# Reading the interface of a minibinder for holo-[acyl-carrier-protein] synthase

The surface covered by this binder is mostly a stretch of β-sheet on bacterial holo-[acyl-carrier-protein] synthase, where isoleucine, leucine and phenylalanine side chains lie among serines and aspartates. The binder is a 68-residue miniprotein with a strand followed by three helices. Every structure and binding effect described here is computed, and none has been measured.

Target sequence: MIIGIGTDIVVIDRINAAITRFGDRFLRRIFTDGEISQAQKRKSPDTGPDTGPDTGPDTGSDTGPNARFYAMRFAAKEAAWKALSPGRDQGVGWRDFEVISNPDGSPGLLFHGRAAGVFETMTNGKGKTSLSLSDDGGFALAFVVLSAS

Starting binder sequence: MRGSFSVVVSGEDDKETLIKFAEALAKELKKMPGKERKRIKKKILQAMSNLLSDEDFDFFAKEFKKLL

Each variant is made from the current lead, the best design so far, and compared with it. Mutations are carried forward only when a variant becomes the lead.

## 1. F5H, V7I and D56R

What happens when the starting design receives F5H, V7I and D56R?

Predicted affinity falls sharply. In the binder's strand, Phe5 rests against target Ile9, whereas the more polar His5 finds no stable partner. Binder Val7 grazes target residues 4 to 7, Lys82 and Ala83, but Ile7 brushes only target Ile5. Arg56, in the binder's third helix, settles against target Ile2, while contacts elsewhere with target Met1, Leu141 and Phe143 are lost. A poorly seated strand may be responsible, though no single mutation can be blamed.

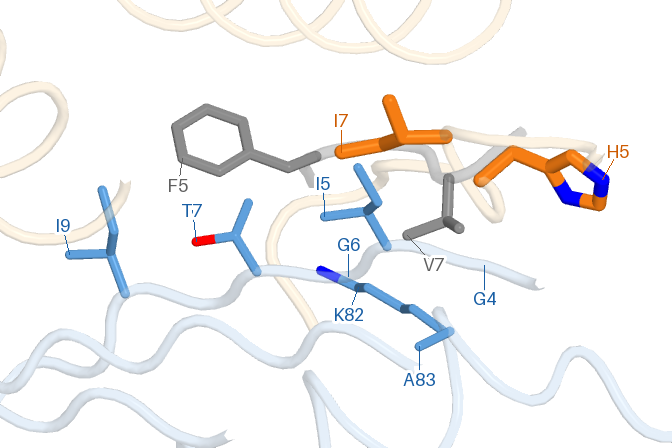
V7I and F5H near target Ile5, Thr7, Ile9 and Lys82, with old side chains in gray, new ones in orange and target residues in blue. Here and below, any dashes link polar atoms that lie close in one sampled model; only those that persist from model to model count as bonds in the text.

## 2. V8F, A47L and L51N

How do V8F, A47L and L51N fare together?

The variant is predicted to bind more weakly. Binder Phe8 reaches target Lys82 and Ser85, and in the binder's second helix Leu47 covers more of the sheet than alanine does. Binder Asn51 forms hydrogen bonds with target Ser130 and Ser132 but gives up leucine's packing against target Leu131 and Val145. Binder Ile44 also leaves target Phe143, which binder Phe21 now meets. The lost nonpolar packing may outweigh the additions.

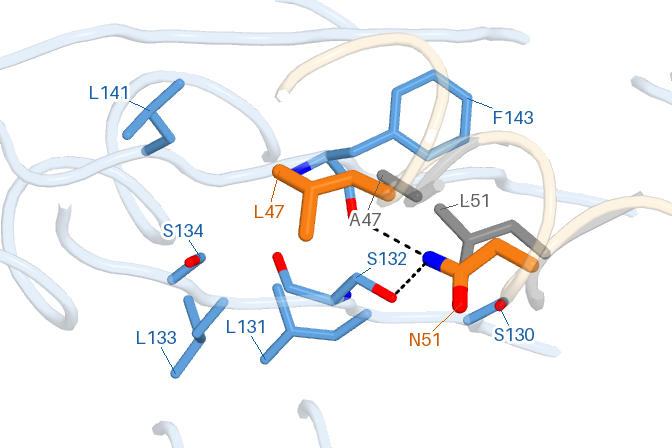
L51N and A47L beside target Ser130, Ser132, Ser134, Leu141 and Phe143.

## 3. M32V

What does M32V do in the loop between the binder's first two helices?

It brings a predicted loss. Binder Met32 only skims target Ile9, and the shorter valine has no lasting contact. Binder Ser4 gains a hydrogen bond to target Asp8, but binder Glu36 and Ile40 come away from target Phe139 and Leu141, respectively. This suggests that the long, flexible methionine helps position the second helix.

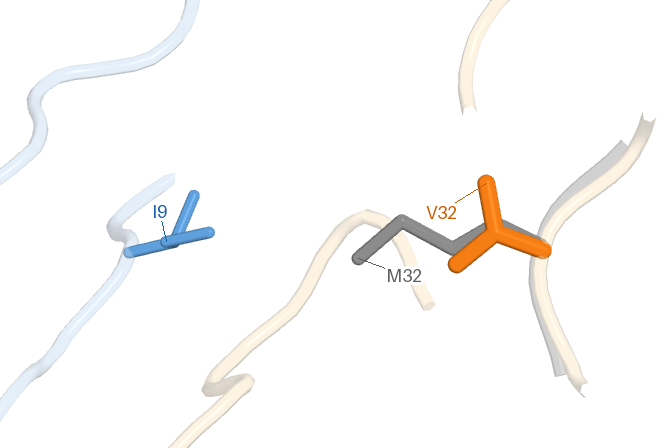
M32V with target Ile9.

## 4. V7L and L18V

How does the design respond to V7L in the strand and L18V in the first helix?

Predicted affinity is about the same. Binder Leu7, like valine, makes only glancing contacts, here with target Ile5 and Gly6. Shortening binder Leu18 reduces its packing against target Ile2 to a light touch. Both positions stay hydrophobic, which may be why the pair is tolerated.

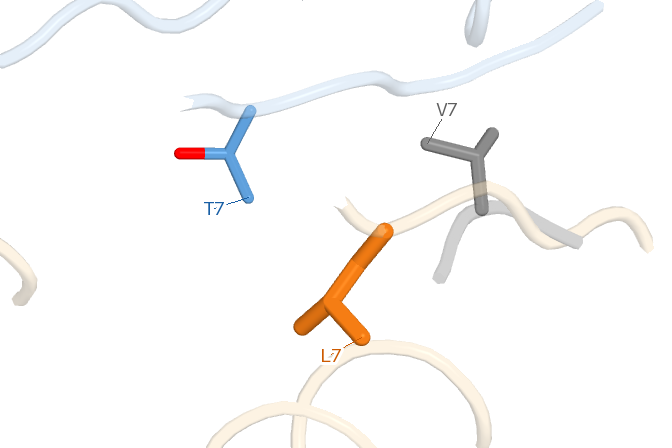
V7L near target Thr7, with the old binder laid onto the new pose.

## 5. F5R and L51F

What follows from combining F5R with L51F?

The result is a large predicted loss. In the current lead, binder Phe5 lies against target Ile9, and binder Leu51 nestles among target Ser130, Leu131, Ser132, Phe143 and Val145. The variant cannot be placed reliably on the target, so its contacts are unknown. A charge beside isoleucine and a bulky ring in leucine's niche are both plausible causes.

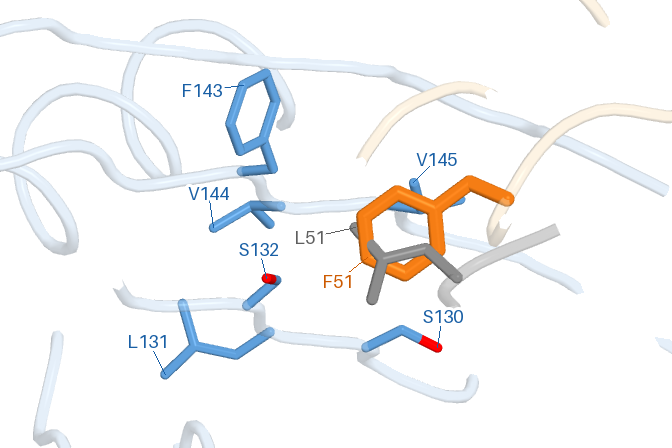
L51F among target Ser130, Leu131, Ser132, Phe143 and Val145.

## 6. V9N and I40V

Where do V9N and I40V leave the design?

The pair is predicted to be harmless, with no real gain. In the binder's strand, Asn9 replaces valine's faint contacts with a hydrogen bond to the backbone of target Ile2, plus backbone pairing and packing with target Ile3. In the second helix, the smaller Val40 hardly reaches target Leu141, and binder Lys43 loses that residue too. The two effects may cancel.

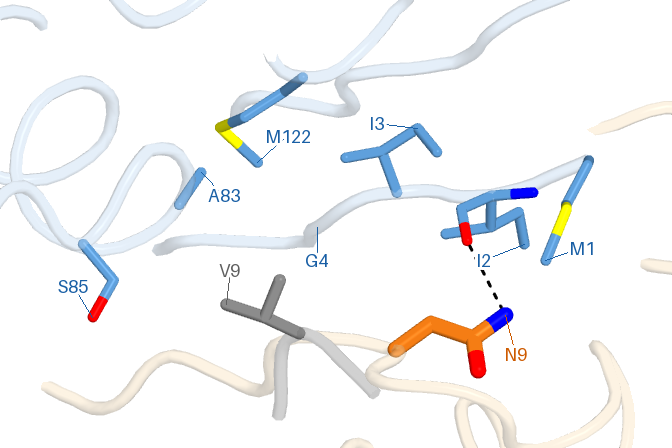
V9N near target Ile2, Ile3, Gly4 and Met122.

## 7. D14N

What is the effect of removing a charge from the first helix with D14N?

Predicted affinity holds steady. Like aspartate, binder Asn14 lies against target Ile2 and hydrogen-bonds to its backbone. It no longer packs against target Met1, nor binder Arg39 against target Asp136. The negative charge seems dispensable when a similarly shaped side chain keeps a hydrogen bond.

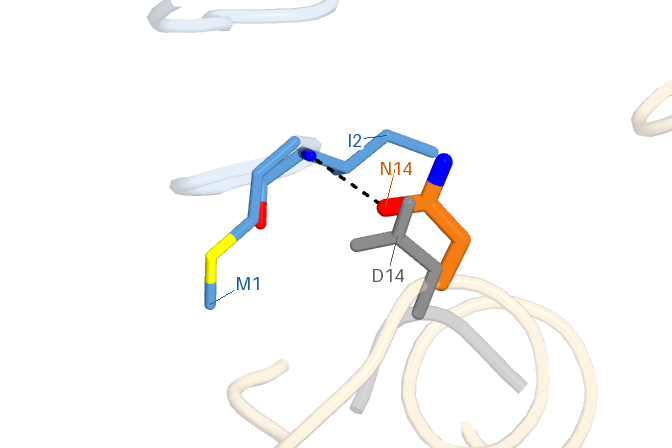
D14N beside target Met1 and Ile2.

## 8. I44T

How does I44T, in the second helix, compare with the current lead?

It is predicted to bind more tightly and becomes the current lead. Binder Thr44 sits against target Phe143, as isoleucine does, and binder Ile40 gains packing with target Ile9. Threonine is also β-branched but smaller, so it may let the helix settle differently. The contacts at position 44 do not themselves explain the gain.

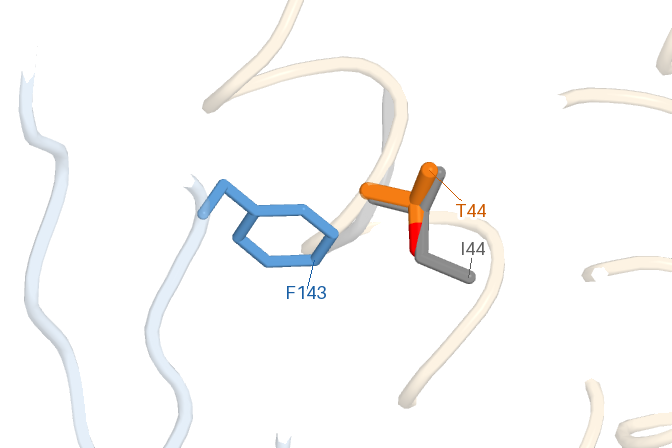
I44T against target Phe143.

## 9. V8D

With Thr44 in place, what does V8D do?

It makes little predicted difference. Binder Val8 has no persistent target contact in the current lead, while Asp8 lies against target Lys82. The charges are complementary, but no salt bridge appears, which may explain why the new contact adds so little.

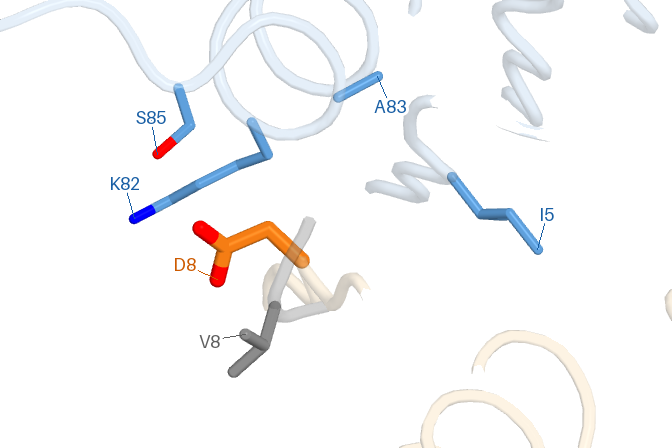
V8D near target Ile5, Lys82, Ala83 and Ser85, with the old binder superimposed on the new pose.

## 10. D14S and F21M

What comes of D14S and F21M, both in the first helix?

The variant is far inferior by the score, and its position on the target is uncertain. In the current lead, binder Asp14 holds target Met1 and Ile2, while binder Phe21 covers target Ile5 and Thr7. Serine may be too short for aspartate's hydrogen bond to the target backbone, and methionine lacks the ring's broad face. Either or both could matter.

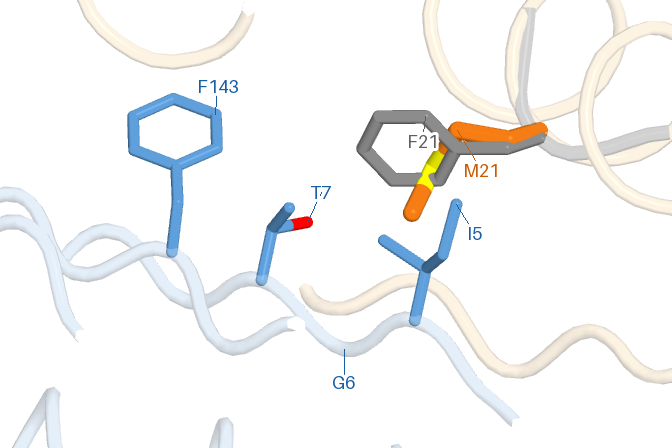
F21M with target Ile5, Gly6, Thr7 and Phe143.

## 11. K42R

What happens when K42R exchanges one basic side chain for another?

Predicted binding is essentially unchanged. Lys42, in the binder's second helix, makes no consistent contact, and Arg42 merely brushes target Asp136. Binder Thr17 meanwhile loses its packing with target Ile2. Position 42 appears to be peripheral.

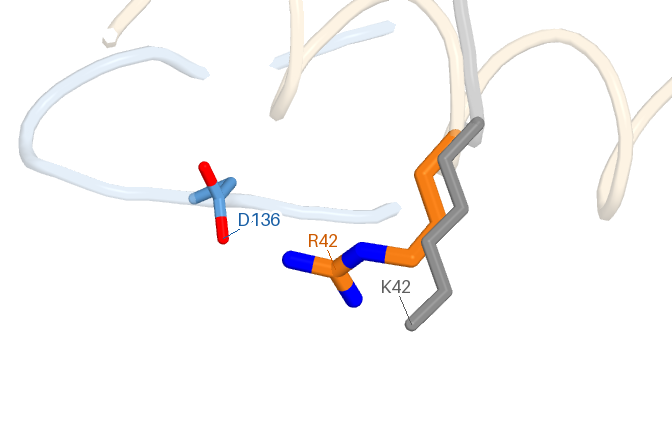
K42R near target Asp136.

## 12. R2H and K42R

How does K42R fare when paired with R2H?

The variant is level with the current lead by the score. Neither arginine nor histidine at binder position 2 engages the target steadily here. Binder Arg42 now forms a salt bridge with target Asp136, but exposed ion pairs compete with water, which may be why no benefit shows.

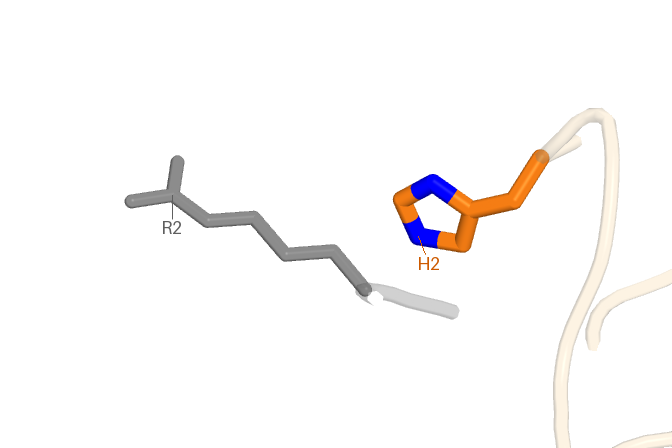
R2H with the old binder laid onto the new pose and no target residue close enough to draw.

## 13. F5V and A47G

What results from trimming two side chains with F5V and A47G?

Together they are predicted to be harmless. In the current lead, binder Phe5 contacts target Thr7 and Ile9, and its backbone hydrogen-bonds to target Lys82. Binder Val5 keeps only target Thr7 but pairs with it backbone to backbone, and valine's preference for strands may compensate for the missing ring. Binder Gly47 retains little of alanine's contact with target Phe143, and packing elsewhere on target Leu141 and Val145 thins.

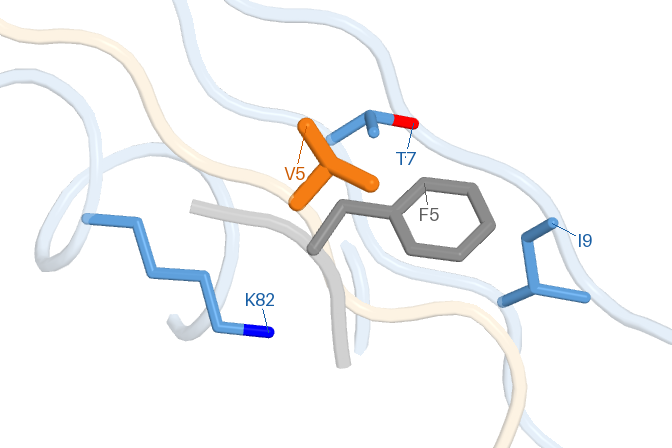
F5V beside target Thr7, Ile9 and Lys82.

## 14. M1I and L51N

What do M1I and L51N do in combination?

Predicted affinity falls. Binder Met1 just reaches target Arg14, whereas Ile1 rests on target Phe74. Binder Asn51 hydrogen-bonds to target Ser132 and the backbone of target Phe143, but loses leucine's packing with target Leu131 and Phe143. Binder Met48 picks up target Val145. Both variants containing L51N show predicted losses, suggesting that hydrogen bonds poorly replace leucine's nonpolar bulk here, although neither isolates the mutation.

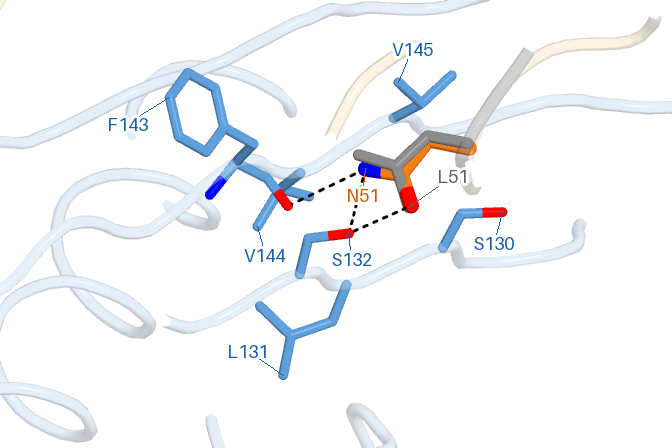
L51N among target Ser130, Leu131, Ser132, Phe143 and Val145.

## 15. M1E

How does M1E, at the binder's amino terminus, affect the design?

There is no appreciable predicted gain or loss. Binder Glu1 gives up methionine's faint contact with target Arg14 and forms no stable replacement, despite the opposite charges. The chain end may be too mobile to hold an ion pair.

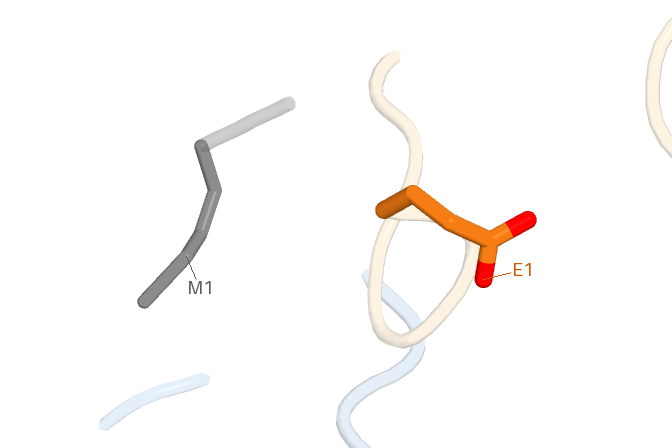
M1E with the old binder overlaid on the new pose and no target residue near enough to show.

## 16. S4Y

What happens when S4Y puts an aromatic ring on the strand?

Predicted affinity stays about where it is. Binder Ser4 hydrogen-bonds to target Asp8, while Tyr4 instead lies across target Ile9, Val10 and Phe74. This looks like an even trade of a polar interaction for nonpolar packing.

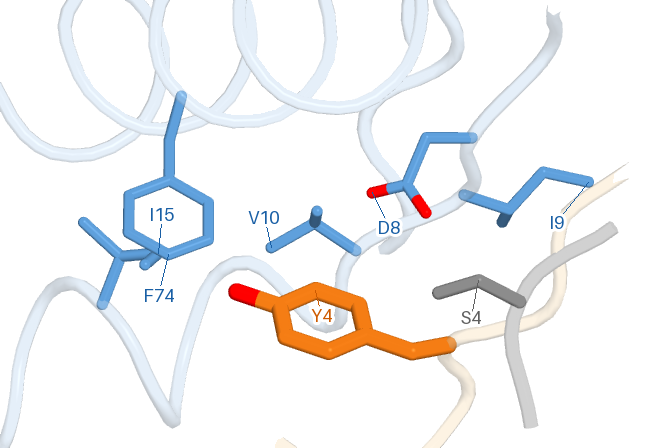
S4Y near target Asp8, Ile9, Val10 and Phe74, with the old binder laid onto the new pose.

## 17. G3I, F5V and I40M

How does a variant carrying G3I, F5V and I40M perform?

Predicted affinity rises, and all three mutations join I44T in the current lead. Binder Gly3 has no stable contact, but Ile3 packs against target Ile9 and pairs with its backbone. Binder Val5 trades phenylalanine's reach to target Ile9 for backbone pairing with target Thr7, and binder Val7 now pairs with target Ile5. Binder Met40 keeps isoleucine's contacts with target Ile9 and Leu141 and adds Asp136, while binder Arg39 and Leu52 lose some packing.

The β-branched residues probably help the binder's strand extend the target's sheet. F5V brings no predicted gain alongside A47G, however, and the credit here cannot be divided.

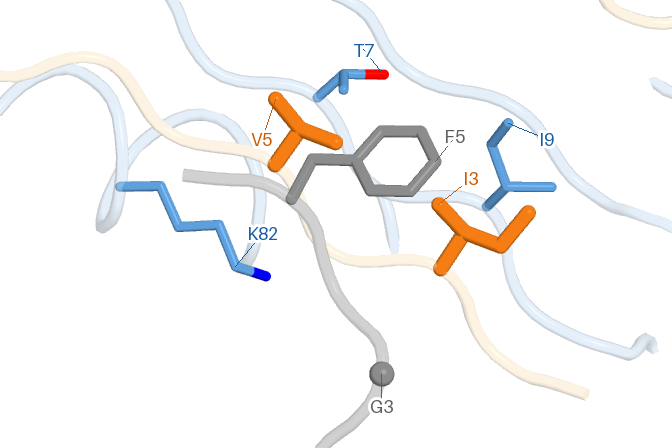
F5V and G3I alongside target Thr7, Ile9 and Lys82.

## 18. R2H and S6G

What do R2H and S6G do on this remodelled strand?

The pair is predicted to be helpful, and the variant becomes the current lead. Before the change, binder Arg2 forms salt bridges with target Asp8 and Glu78 and contacts Val10 and Phe74, but it also sits near the like charge of target Lys82. Binder His2 keeps target Val10 and hydrogen-bonds to target Asp8 and Arg14. Binder Gly6 has only a trace of serine's contact with target Lys82.

Packing shifts elsewhere too: binder Val8, Phe21 and Leu25 gain target Ser85, Gly6 and Thr7, respectively, while binder Ser4, Val5 and Thr17 give some up. Relief of repulsion or a closer fit around glycine could explain the result. R2H is neutral alongside K42R, where position 2 is disengaged, so any benefit from histidine probably depends on its setting.

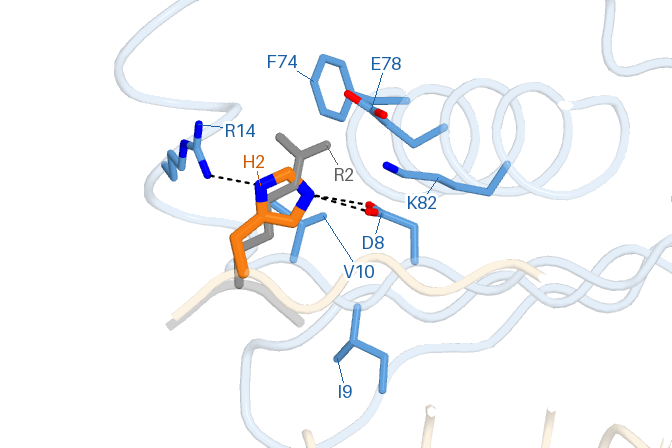
R2H among target Asp8, Val10, Arg14, Phe74, Glu78 and Lys82.

## 19. F21I, E36I and M40R

What is the effect of F21I, E36I and M40R across the first two helices?

The variant is predicted to bind far more weakly, and no trustworthy arrangement on the target emerges. In the current lead, binder Phe21 spans target Ile5, Gly6 and Thr7, binder Glu36 leans on target Phe139, and binder Met40 lies among target Ile9, Asp136 and Leu141. Losing the ring or bringing a charge into a largely nonpolar site could be costly, but the effects cannot be separated.

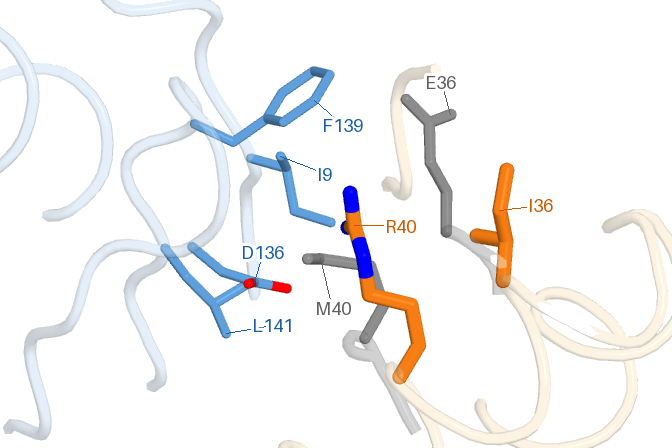
M40R and E36I near target Ile9, Asp136, Phe139 and Leu141.

## The best design and what the target favors

Variant 18 is the best overall, carrying R2H, G3I, F5V, S6G, I40M and I44T. It shows a large predicted gain over the starting design, and its interface is modelled with confidence.

Final binder sequence: MHISVGVVVSGEDDKETLIKFAEALAKELKKMPGKERKRMKKKTLQAMSNLLSDEDFDFFAKEFKKLL

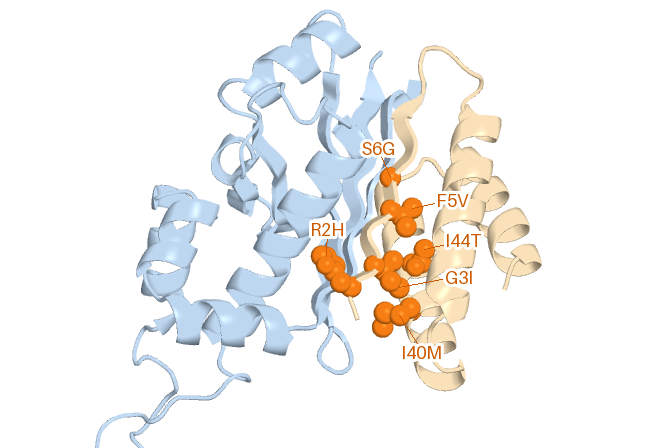
The whole final complex, with the target in pale blue, the binder in pale orange and side chains that differ from the start as orange spheres.

The predictions favor a binder strand that continues the target's sheet. Binder Ile3, Val5, Val7 and Val9, all β-branched, pair through their backbones with target Ile9, Thr7, Ile5 and Ile3, respectively. On this strand, a hydrogen-bonding histidine at position 2 is favored together with glycine at 6.

In the helices, the predictions favor mostly nonpolar cover for the sheet: an aromatic ring at binder position 21 over target Ile5 to Thr7, an uncharged hydrophobic side chain at 40 between target Ile9 and Leu141, a compact threonine at 44 against target Phe143, and leucine at 51 beside target Phe143 and Val145. Aspartate or asparagine at binder position 14 supplies a hydrogen bond to the backbone of target Ile2, and methionine is preferred to valine at loop position 32.

The changes to avoid, though seen only in combinations, are histidine or arginine at binder position 5, asparagine or phenylalanine at 51, loss of the ring at 21, and arginine at 40. Charged substitutions at binder positions 1, 8 and 42 bring no predicted gain, even when a salt bridge forms.